Mutating a nanobody against a RelE/ParE family toxin

The target is a type II toxin-antitoxin system RelE/ParE family toxin from Stenotrophomonas.

Target sequence: MGKKNKASKKGADKVGTAKKSQPVREFAFHGSAQDDLSDLPENIRDRFSVALTAVQHGLEPTIAFRHLHVSKGKSAIELKINGRPAYRVVYTTKRPGKVDVVYAGKKTAQGTDTAMMETVEKRLSNL

Starting nanobody, numbered sequentially along its chain: QVQLQESGGGLVQAGGSLRLTCALSERDLSIVTLGWFRQPPGKEREFVASLAWFGSITHYTDSVKGRFTISRDNAENTLYLQMNSLKTEDTAVYYCAASRNLDATRPEAFAYWGQGTQVTVSS

Folding the sequences together gives this model.
């Protein structure tokens, strides 16, 4: 049983403090991530787009997510849309004023996607 | 730096159709919103439609809903505006624009602009 609903509750609490004038972050897409996101089914792209819009405005994403810990103390957020197939988008907000999108794709059959993590680590190292 | 170039404008009778095209000179991965604005004679530039580059989320000003359709072709790096059931009040210079902000609809949120194409709708 996943623990991701905790983040959704926190996201709702953050949205409840609506007086904030937060800086709008700019997107940066790394490697093929923008093309990969564009190639996803339309309803999946739309759901990720809504979640990324919340992140751009400094809010928690509006869909399930988890924190990824990568080498050298780097971290990222994995957005999850479950199902058959399942889909993932990985981003970081480590750079001020940016949302760095480093991965988009269909989840493999494995629970942990080794190819995804290799891609994420490579693209994060280039930041 | 990316450049935007509109084409497809012209003179058309009311009730007619036009398709505007906006070519982007290069792929700028920071651009996440594409949009169309128009400037009617003697008026300020106003929002027409926008499209998220990697999604299907669109916005339209009320006066064009149901008549205009924004779309894109990623392979050709091109944005379109299909304008149907044209009215004389649609007469304007039409501009394409690009933003680094998702959901941008105000001109101030758009960093890149084309030079415009004239659309004239006669009665």
């Amino acid at each position: 049983m996943g623990k991701k609903n905790k983040a959704s509750k926190k996201g709702a609490d953050k949205v409840g403090t609506a007086k904030k004038s937060q800086p709008v972050r700019e997107f940066a897409f790394h490697g093929s991530a923008q093309d990969d996101l564009s190639d996803l089914p339309e309803n999946i792209r739309d759901r990720f787009s809504v979640a990324l819009t919340a992140v751009q405005h400094g809010l928690e994403p509006t869909i399930a997510f988890r924190h990824l810990h990568v080498s050298k103390g780097k971290s990222a957020i994995e957005l999850k849309i479950n199902g058959r197939p399942a889909y993932r988008v990985v981003y970081t907000t480590k750079r001020p004023g940016k949302v760095d999108v480093v991965y988009a794709g269909k989840k493999t059959a494995q629970g942990t996607d080794t190819a995804m993590m290799e891609t994420v680590e490579k693209r994060l190292s280039n930041l | 730096q990316v450049q935007l170039q509109e084409s497809g404008g012209g003179l058309v009778q009311a009730g007619g159709s036009l398709r505007l095209t906006c070519a982007l000179s290069e792929r700028d991965l920071s651009i996440v919103t594409l949009g169309w604005f128009r400037q009617p004679p003697g008026k300020e530039r106003e929002f027409v439609a926008s499209l998220a580059w990697f999604g299907s989320i669109t916005h339209y000003t009320d006066s064009v809903k149901g008549r205009f359709t924004i779309s894109r072709d990623n392979a050709e790096n091109t944005l379109y505006l299909q304008m149907n059931s044209l009215k004389t009040e649609d007469t304007a210079v039409y501009y394409c624009a690009a933003s680094r902000n998702l959901d941008a609809t105000r001109p101030e949120a758009f960093a890149y602009w084309g030079q415009g194409t004239q659309v004239t709708v006669s009665s």

Every structure here is computed, and every outcome is a prediction rather than a measurement.

Q: Trial 1 makes F54L/S56G in CDR2 of the starting nanobody. What happens?

A: The pair is expected to hurt, so the start remains the running best. The binder's Phe54 lies against the target's Phe29, Leu37, Ser49 and Leu52, while the binder's Ser56 hydrogen-bonds to the target's Glu42 and Asp46. The mutant cannot be placed reliably on the target, so its contacts are unknown. Leucine offers less surface to a largely hydrophobic patch, and glycine has no hydroxyl for the acids. Either loss could be responsible.

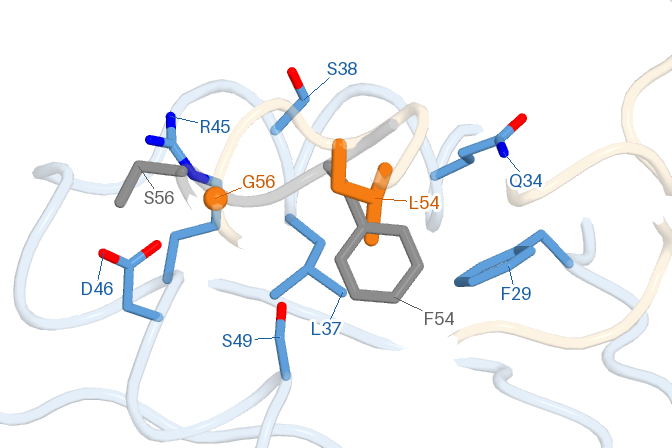
F54L/S56G near the target's Phe29, Leu37, Arg45 and Asp46, with old side chains in gray, new ones in orange and target residues in blue. In every panel, a dashed line is a polar contact in that particular model; a bond that most other predictions lack is treated as absent in the text.

Q: What does R100A, in CDR3, do in trial 2?

A: It is expected to hurt and is dropped. The binder's Arg100 rests against the target's Glu26, and with alanine there the model finds no dependable binding position. The starting design may rely on the long, positive side chain beside that acid, although the two form no salt bridge.

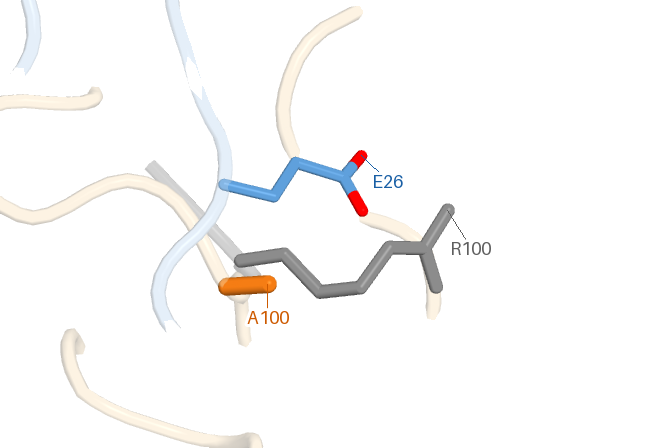
R100A beside the target's Glu26.

Q: Trial 3 combines G55S in CDR2 with N101L in CDR3. How does it fare?

A: This pair is expected to help greatly, and it becomes the running best. The binder's Gly55 only brushes the target, whereas Ser55 settles against the target's Arg45 and Asp46. Likewise, the binder's Asn101 makes only glancing contact, whereas Leu101 packs against the target's Val24, Glu26 and Gln56. The binder's Arg27 also gains a hydrogen bond to the target's Gln34.

Both loops seem to fill space that was loosely occupied. A small polar serine suits charged neighbors, and leucine can cover a valine and the carbon stems of polar side chains. This trial cannot divide the credit.

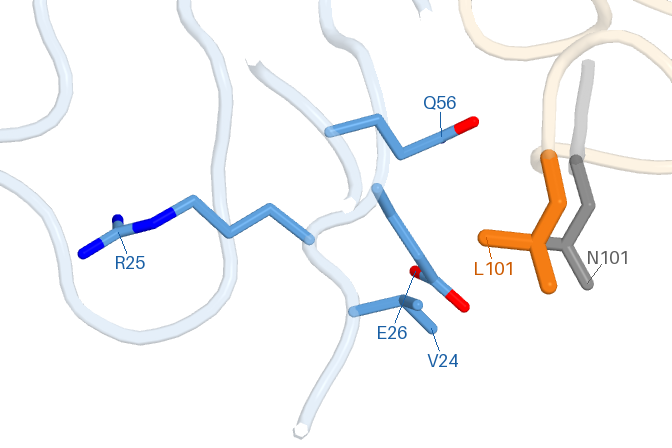
N101L among the target's Val24, Arg25, Glu26 and Gln56.

Q: What comes of L29T/D103P in trial 4?

A: It is expected to hurt badly, and neither mutation is kept. In CDR1, the binder's Leu29 grazes the target's Phe29, Gly31 and Gln34. In CDR3, its Asp103 grazes the target's Thr53. No trustworthy complex emerges for the mutant, and such light contacts do not explain why. Loop shape is one possibility, since threonine branches close to the backbone and proline restricts it.

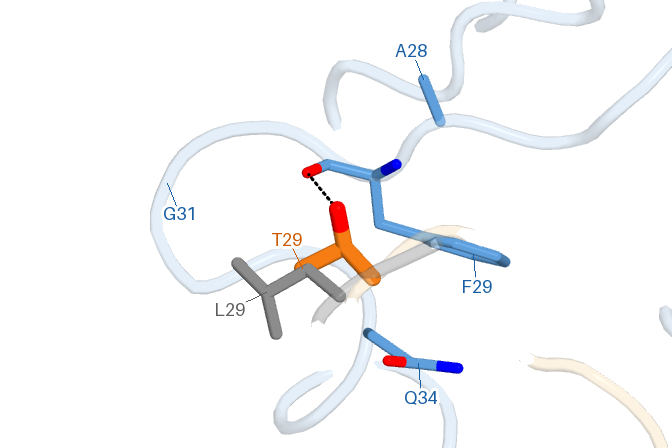
L29T near the target's Ala28, Phe29, Gly31 and Gln34.

Q: Trial 5 changes two CDR3 neighbors with R100N/L101G. What is the result?

A: The change is expected to hurt severely and is discarded. In the running best, the binder's Arg100 touches the target's Glu26 and hydrogen-bonds through its backbone to the target's Gln56, while Leu101 covers the target's Val24, Glu26 and Gln56. The mutant has no reliably modelled position. Glycine removes the whole leucine side chain and may loosen the loop, but the trial does not separate that from the loss of arginine.

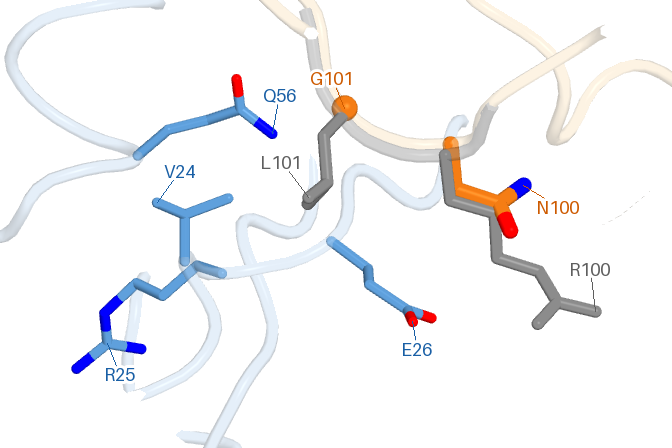
R100N/L101G by the target's Val24, Arg25, Glu26 and Gln56.

Q: Trial 6 applies R100A to the design carrying Ser55 and Leu101. What follows?

A: Here the mutation is expected to help, and it joins the running best. The binder's Ala100 still touches the target's Glu26, but its backbone now hydrogen-bonds to the backbone of the target's Phe27 in place of Gln56. A shorter side chain may let CDR3 lie closer to that strand.

The same mutation is unfavorable in trial 2. Perhaps arginine becomes dispensable once Ser55 and Leu101 supply contacts of their own. A substitution has to be judged in the design that carries it.

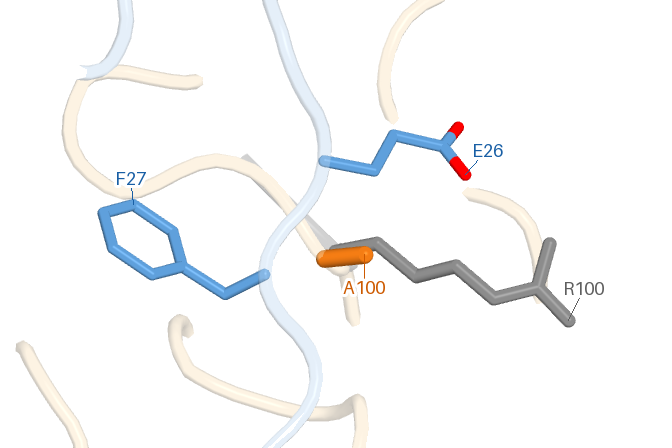
R100A next to the target's Glu26 and Phe27.

Q: How does S55G/A100N do in trial 7?

A: It is expected to hurt a great deal, and the running best stands. The binder's Gly55 gives up serine's packing against the target's Arg45 and Asp46. Its Asn100 stays on the target's Glu26 but trades the backbone bond with Phe27 for one to Gln56. Elsewhere, the binder's Leu29 loses the packing and backbone bond it has by now with the target's Phe29, and Leu101 leaves the target's Glu26. All three loops are affected, and either mutation could be the cause.

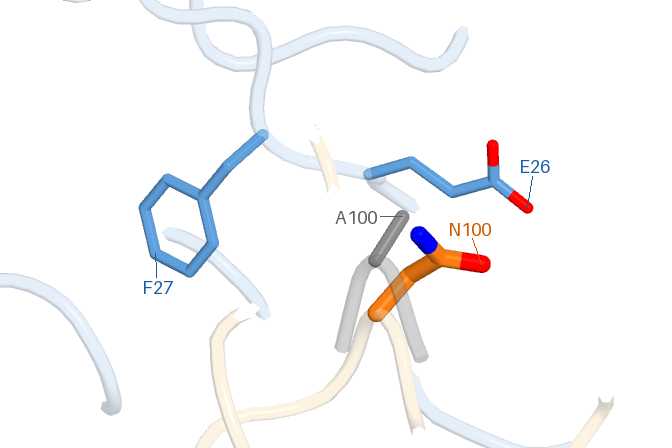
A100N alongside the target's Glu26 and Phe27.

Q: Trial 8 pairs L29Q in CDR1 with A52V in CDR2. Where does that lead?

A: Together they are expected to help, and both are carried forward. The binder's Gln29 retains leucine's packing and backbone bond with the target's Phe29, and adds a hydrogen bond to the backbone of the target's Gly31. Glutamine is long enough to pack and ends in an amide that can bond. The binder's Val52, like the alanine before it, hardly reaches the target's Ser49, so any effect it has is probably indirect.

The binder's Phe54 also gains contact with the target's Gln34, while Arg27 loses its hydrogen bond there. Neither mutation is tested alone.

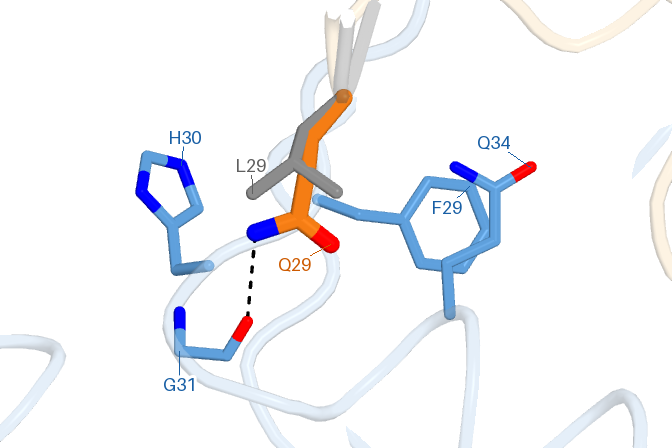
L29Q near the target's Phe29, His30, Gly31 and Gln34.

Q: What is the effect of Q29L/S55G in trial 9?

A: Restoring these two starting residues is expected to hurt heavily, so the binder keeps Gln29 and Ser55. Leu29 loses both of glutamine's hydrogen bonds and only skims the target's Phe29, Gly31 and Gln34. Gly55 similarly skims the target's Arg45 and Asp46. In CDR3, the binder's Asp103 loses a hydrogen bond to the target's Gln56, though the backbone of Ala100 gains one. Both mutated sites loosen, leaving the blame unassigned.

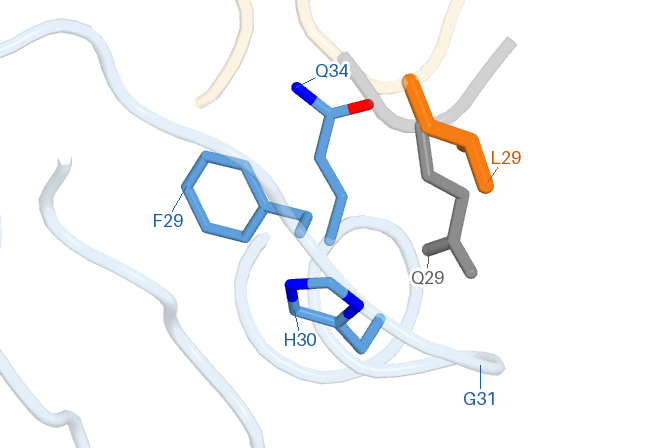
Q29L by the target's Phe29, His30, Gly31 and Gln34.

Q: Trial 10 introduces I57S in CDR2 and D103T in CDR3. How does it compare?

A: The combination is expected to hurt and is set aside. The binder's Ile57 packs against the target's Asp46, which the shorter serine scarcely reaches. The binder's Asp103 now lies against the target's Thr53 and His57 and hydrogen-bonds to Gln56 and His57. Threonine keeps only a faint touch on Thr53, plausibly because it lacks the carboxylate that accepts hydrogen bonds so well. The binder's Gln29 also loses its bond to the target's Gly31, and Ser55 slips off the target's Arg45.

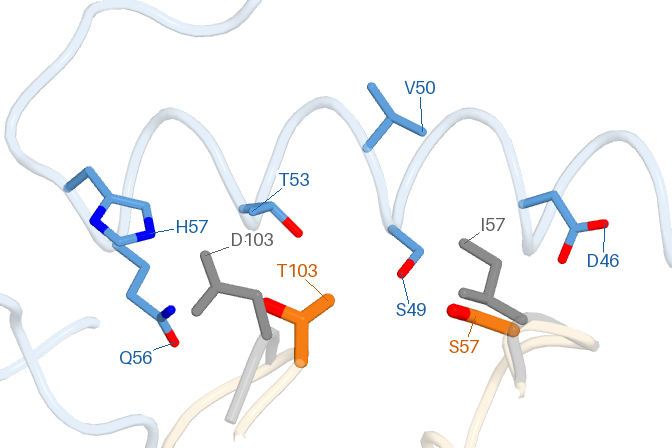
I57S/D103T with the target's Asp46, Ser49, Thr53, Gln56 and His57.

Q: And I31Y/L101Y, in trial 11?

A: These CDR1 and CDR3 mutations are expected to hurt considerably, and neither is kept. The binder's Tyr31 makes the same backbone bond to the target's Gln34 as isoleucine. Tyr101 retains leucine's partners, reaches the target's Arg25 and hydrogen-bonds to Glu26.

The binder's Gln29 swaps its bond to the target's Gly31 for one to Gln34, and Ala100 gains a backbone bond to the target's Gln56 as Asp103 loses its bond there. The framework's Arg72 comes close to the target's Arg45, a like charge. The bulky rings may shift the binder, but the contacts do not clearly account for so large a setback.

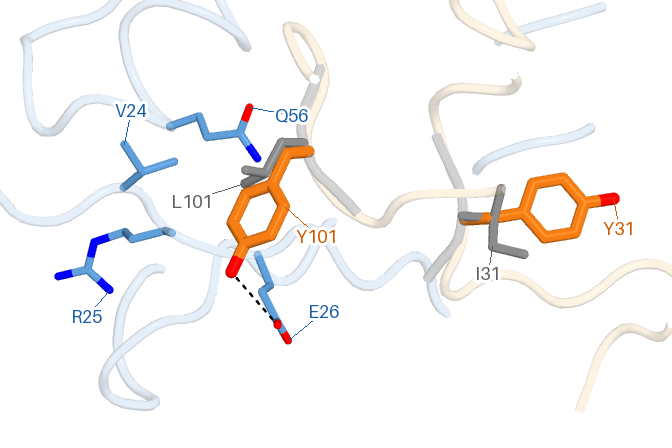
I31Y/L101Y, with the target's Val24, Arg25, Glu26 and Gln56 drawn.

Q: Trial 12 makes S55G alone. What does it show?

A: By itself it is expected to hurt greatly, so serine stays. Without a side chain, the binder's residue 55 keeps only fleeting contact with the target's Arg45 and Asp46. The binder's Gln29 loses its bonds to the target's Phe29 and Gly31, and Phe54 leaves the target's Gln34, although Ala100 gains a backbone bond to the target's Gln56.

Serine appears to steady the wider interface, through packing or by making CDR2 less flexible. Its removal could be enough to explain trials 7 and 9.

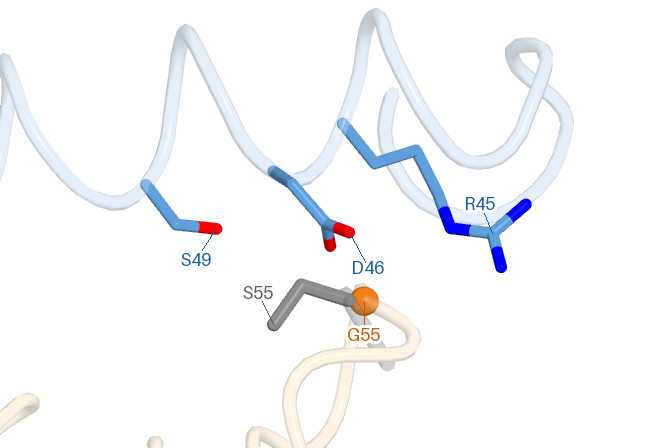
S55G facing the target's Arg45, Asp46 and Ser49.

Q: What about S55D, in trial 13?

A: Aspartate is expected to hurt, though less than glycine, and is not adopted. The binder's Asp55 preserves the packing against the target's Arg45 and Asp46, and adds contact and a hydrogen bond with Ser49. It also puts a negative charge beside Asp46, and that repulsion probably outweighs the new bond. Of the residues tried here, the best is one that fills the space without carrying a charge.

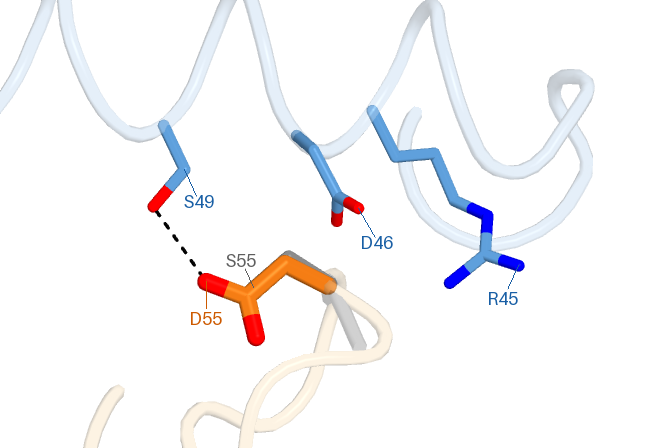
S55D close to the target's Arg45, Asp46 and Ser49.

Q: How does trial 14, S56V/D103G, turn out?

A: It is expected to hurt markedly, leaving the running best in place. The binder's Val56 still touches the target's Glu42 but makes none of serine's hydrogen bonds to Glu42 and Asp46. Its Gly103 has no lasting contact, giving up the target's Thr53, Gln56 and His57. The binder's Gln29 loses its bond to the target's Gly31, Ser55 leaves the target's Asp46, and Arg72 again approaches the target's Arg45. Removing two polar anchors at once likely explains the result, though their shares are unknown.

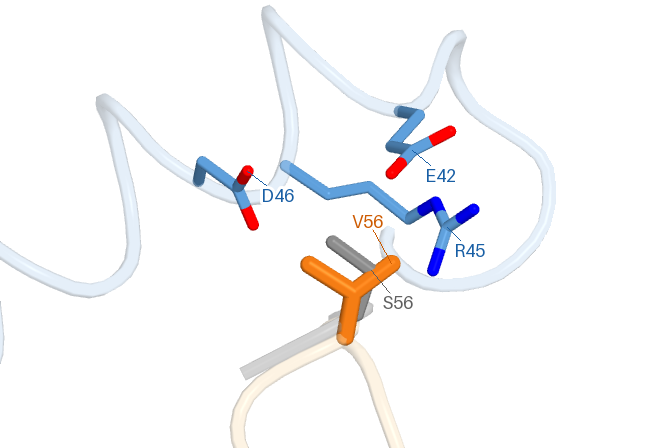
S56V near the target's Glu42, Arg45 and Asp46.

Q: Trial 15 makes A100N alone. What does it do?

A: It is expected to make little difference, and alanine is retained. The binder's Asn100 keeps both the contact with the target's Glu26 and the backbone bond with Phe27, which suggests that this position works mainly through its backbone. The binder's Gln29 loses its bond to the target's Gly31 at no evident cost, so that bond may be dispensable. The result also points toward the glycine mutations as the likelier problems in trials 5 and 7, although those designs differ elsewhere.

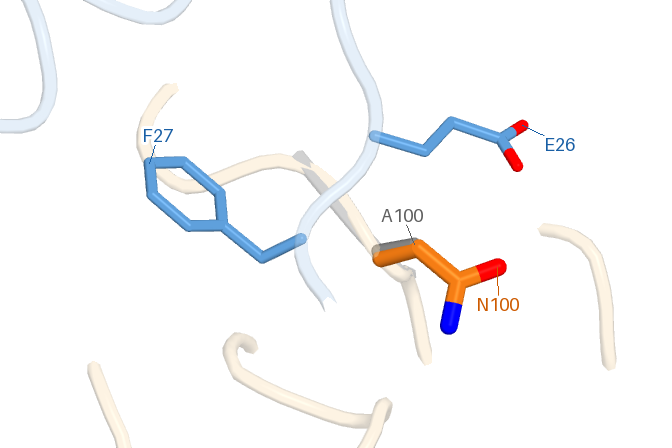
A100N at the target's Glu26 and Phe27.

Q: Which design is best overall?

A: The design from trial 8, carrying L29Q/A52V/G55S/R100A/N101L. It is predicted to be far better than the start, and its interface is modelled with confidence.

Final sequence: QVQLQESGGGLVQAGGSLRLTCALSERDQSIVTLGWFRQPPGKEREFVASLVWFSSITHYTDSVKGRFTISRDNAENTLYLQMNSLKTEDTAVYYCAASALLDATRPEAFAYWGQGTQVTVSS

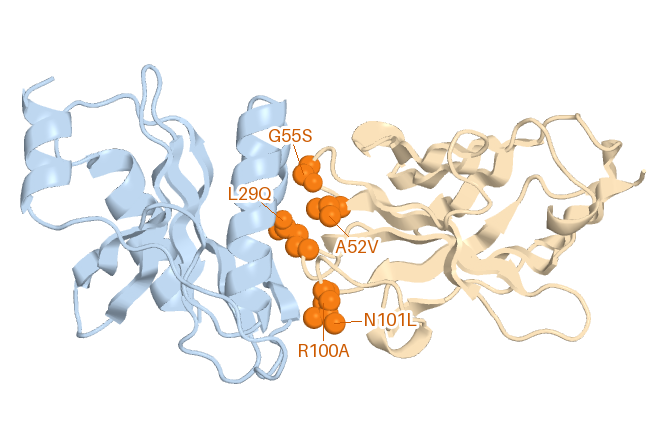
The whole final complex, with the target in pale blue, the binder in pale orange and side chains that differ from the start as orange spheres.

Q: What does this target want from a binder?

A: In CDR2, the predictions favor a small, uncharged side chain at position 55, with serine against the target's Arg45 and Asp46. This is the clearest single preference. The best design also keeps aromatic Phe54 on the patch around the target's Phe29, Leu37 and Leu52, the hydroxyl of Ser56 by the target's Glu42 and Asp46, and Ile57 against Asp46, though these are only tested in paired mutations.

In CDR3, the predictions favor alanine or asparagine at 100 once Ser55 and Leu101 are present, with the backbone bonded to the target's Phe27. They also favor, in combination, a medium-sized hydrophobic Leu101 over the target's Val24 and a hydrogen-bonding Asp103 toward its Gln56 and His57. In CDR1, Gln29 provides packing and backbone pairing with the target's Phe29.

Other contacts are never mutated, so their needs are untested. They include the binder's Arg27 in a salt bridge with the target's Asp35, Val32 and Leu102 on the target's Phe27, and Trp53 on its Gln34.

The predictions argue against glycine or a negative charge at binder position 55, against removing the polar groups at 56 and 103 together, and against tyrosines at both 31 and 101. Extra contacts alone do not make a better predicted design.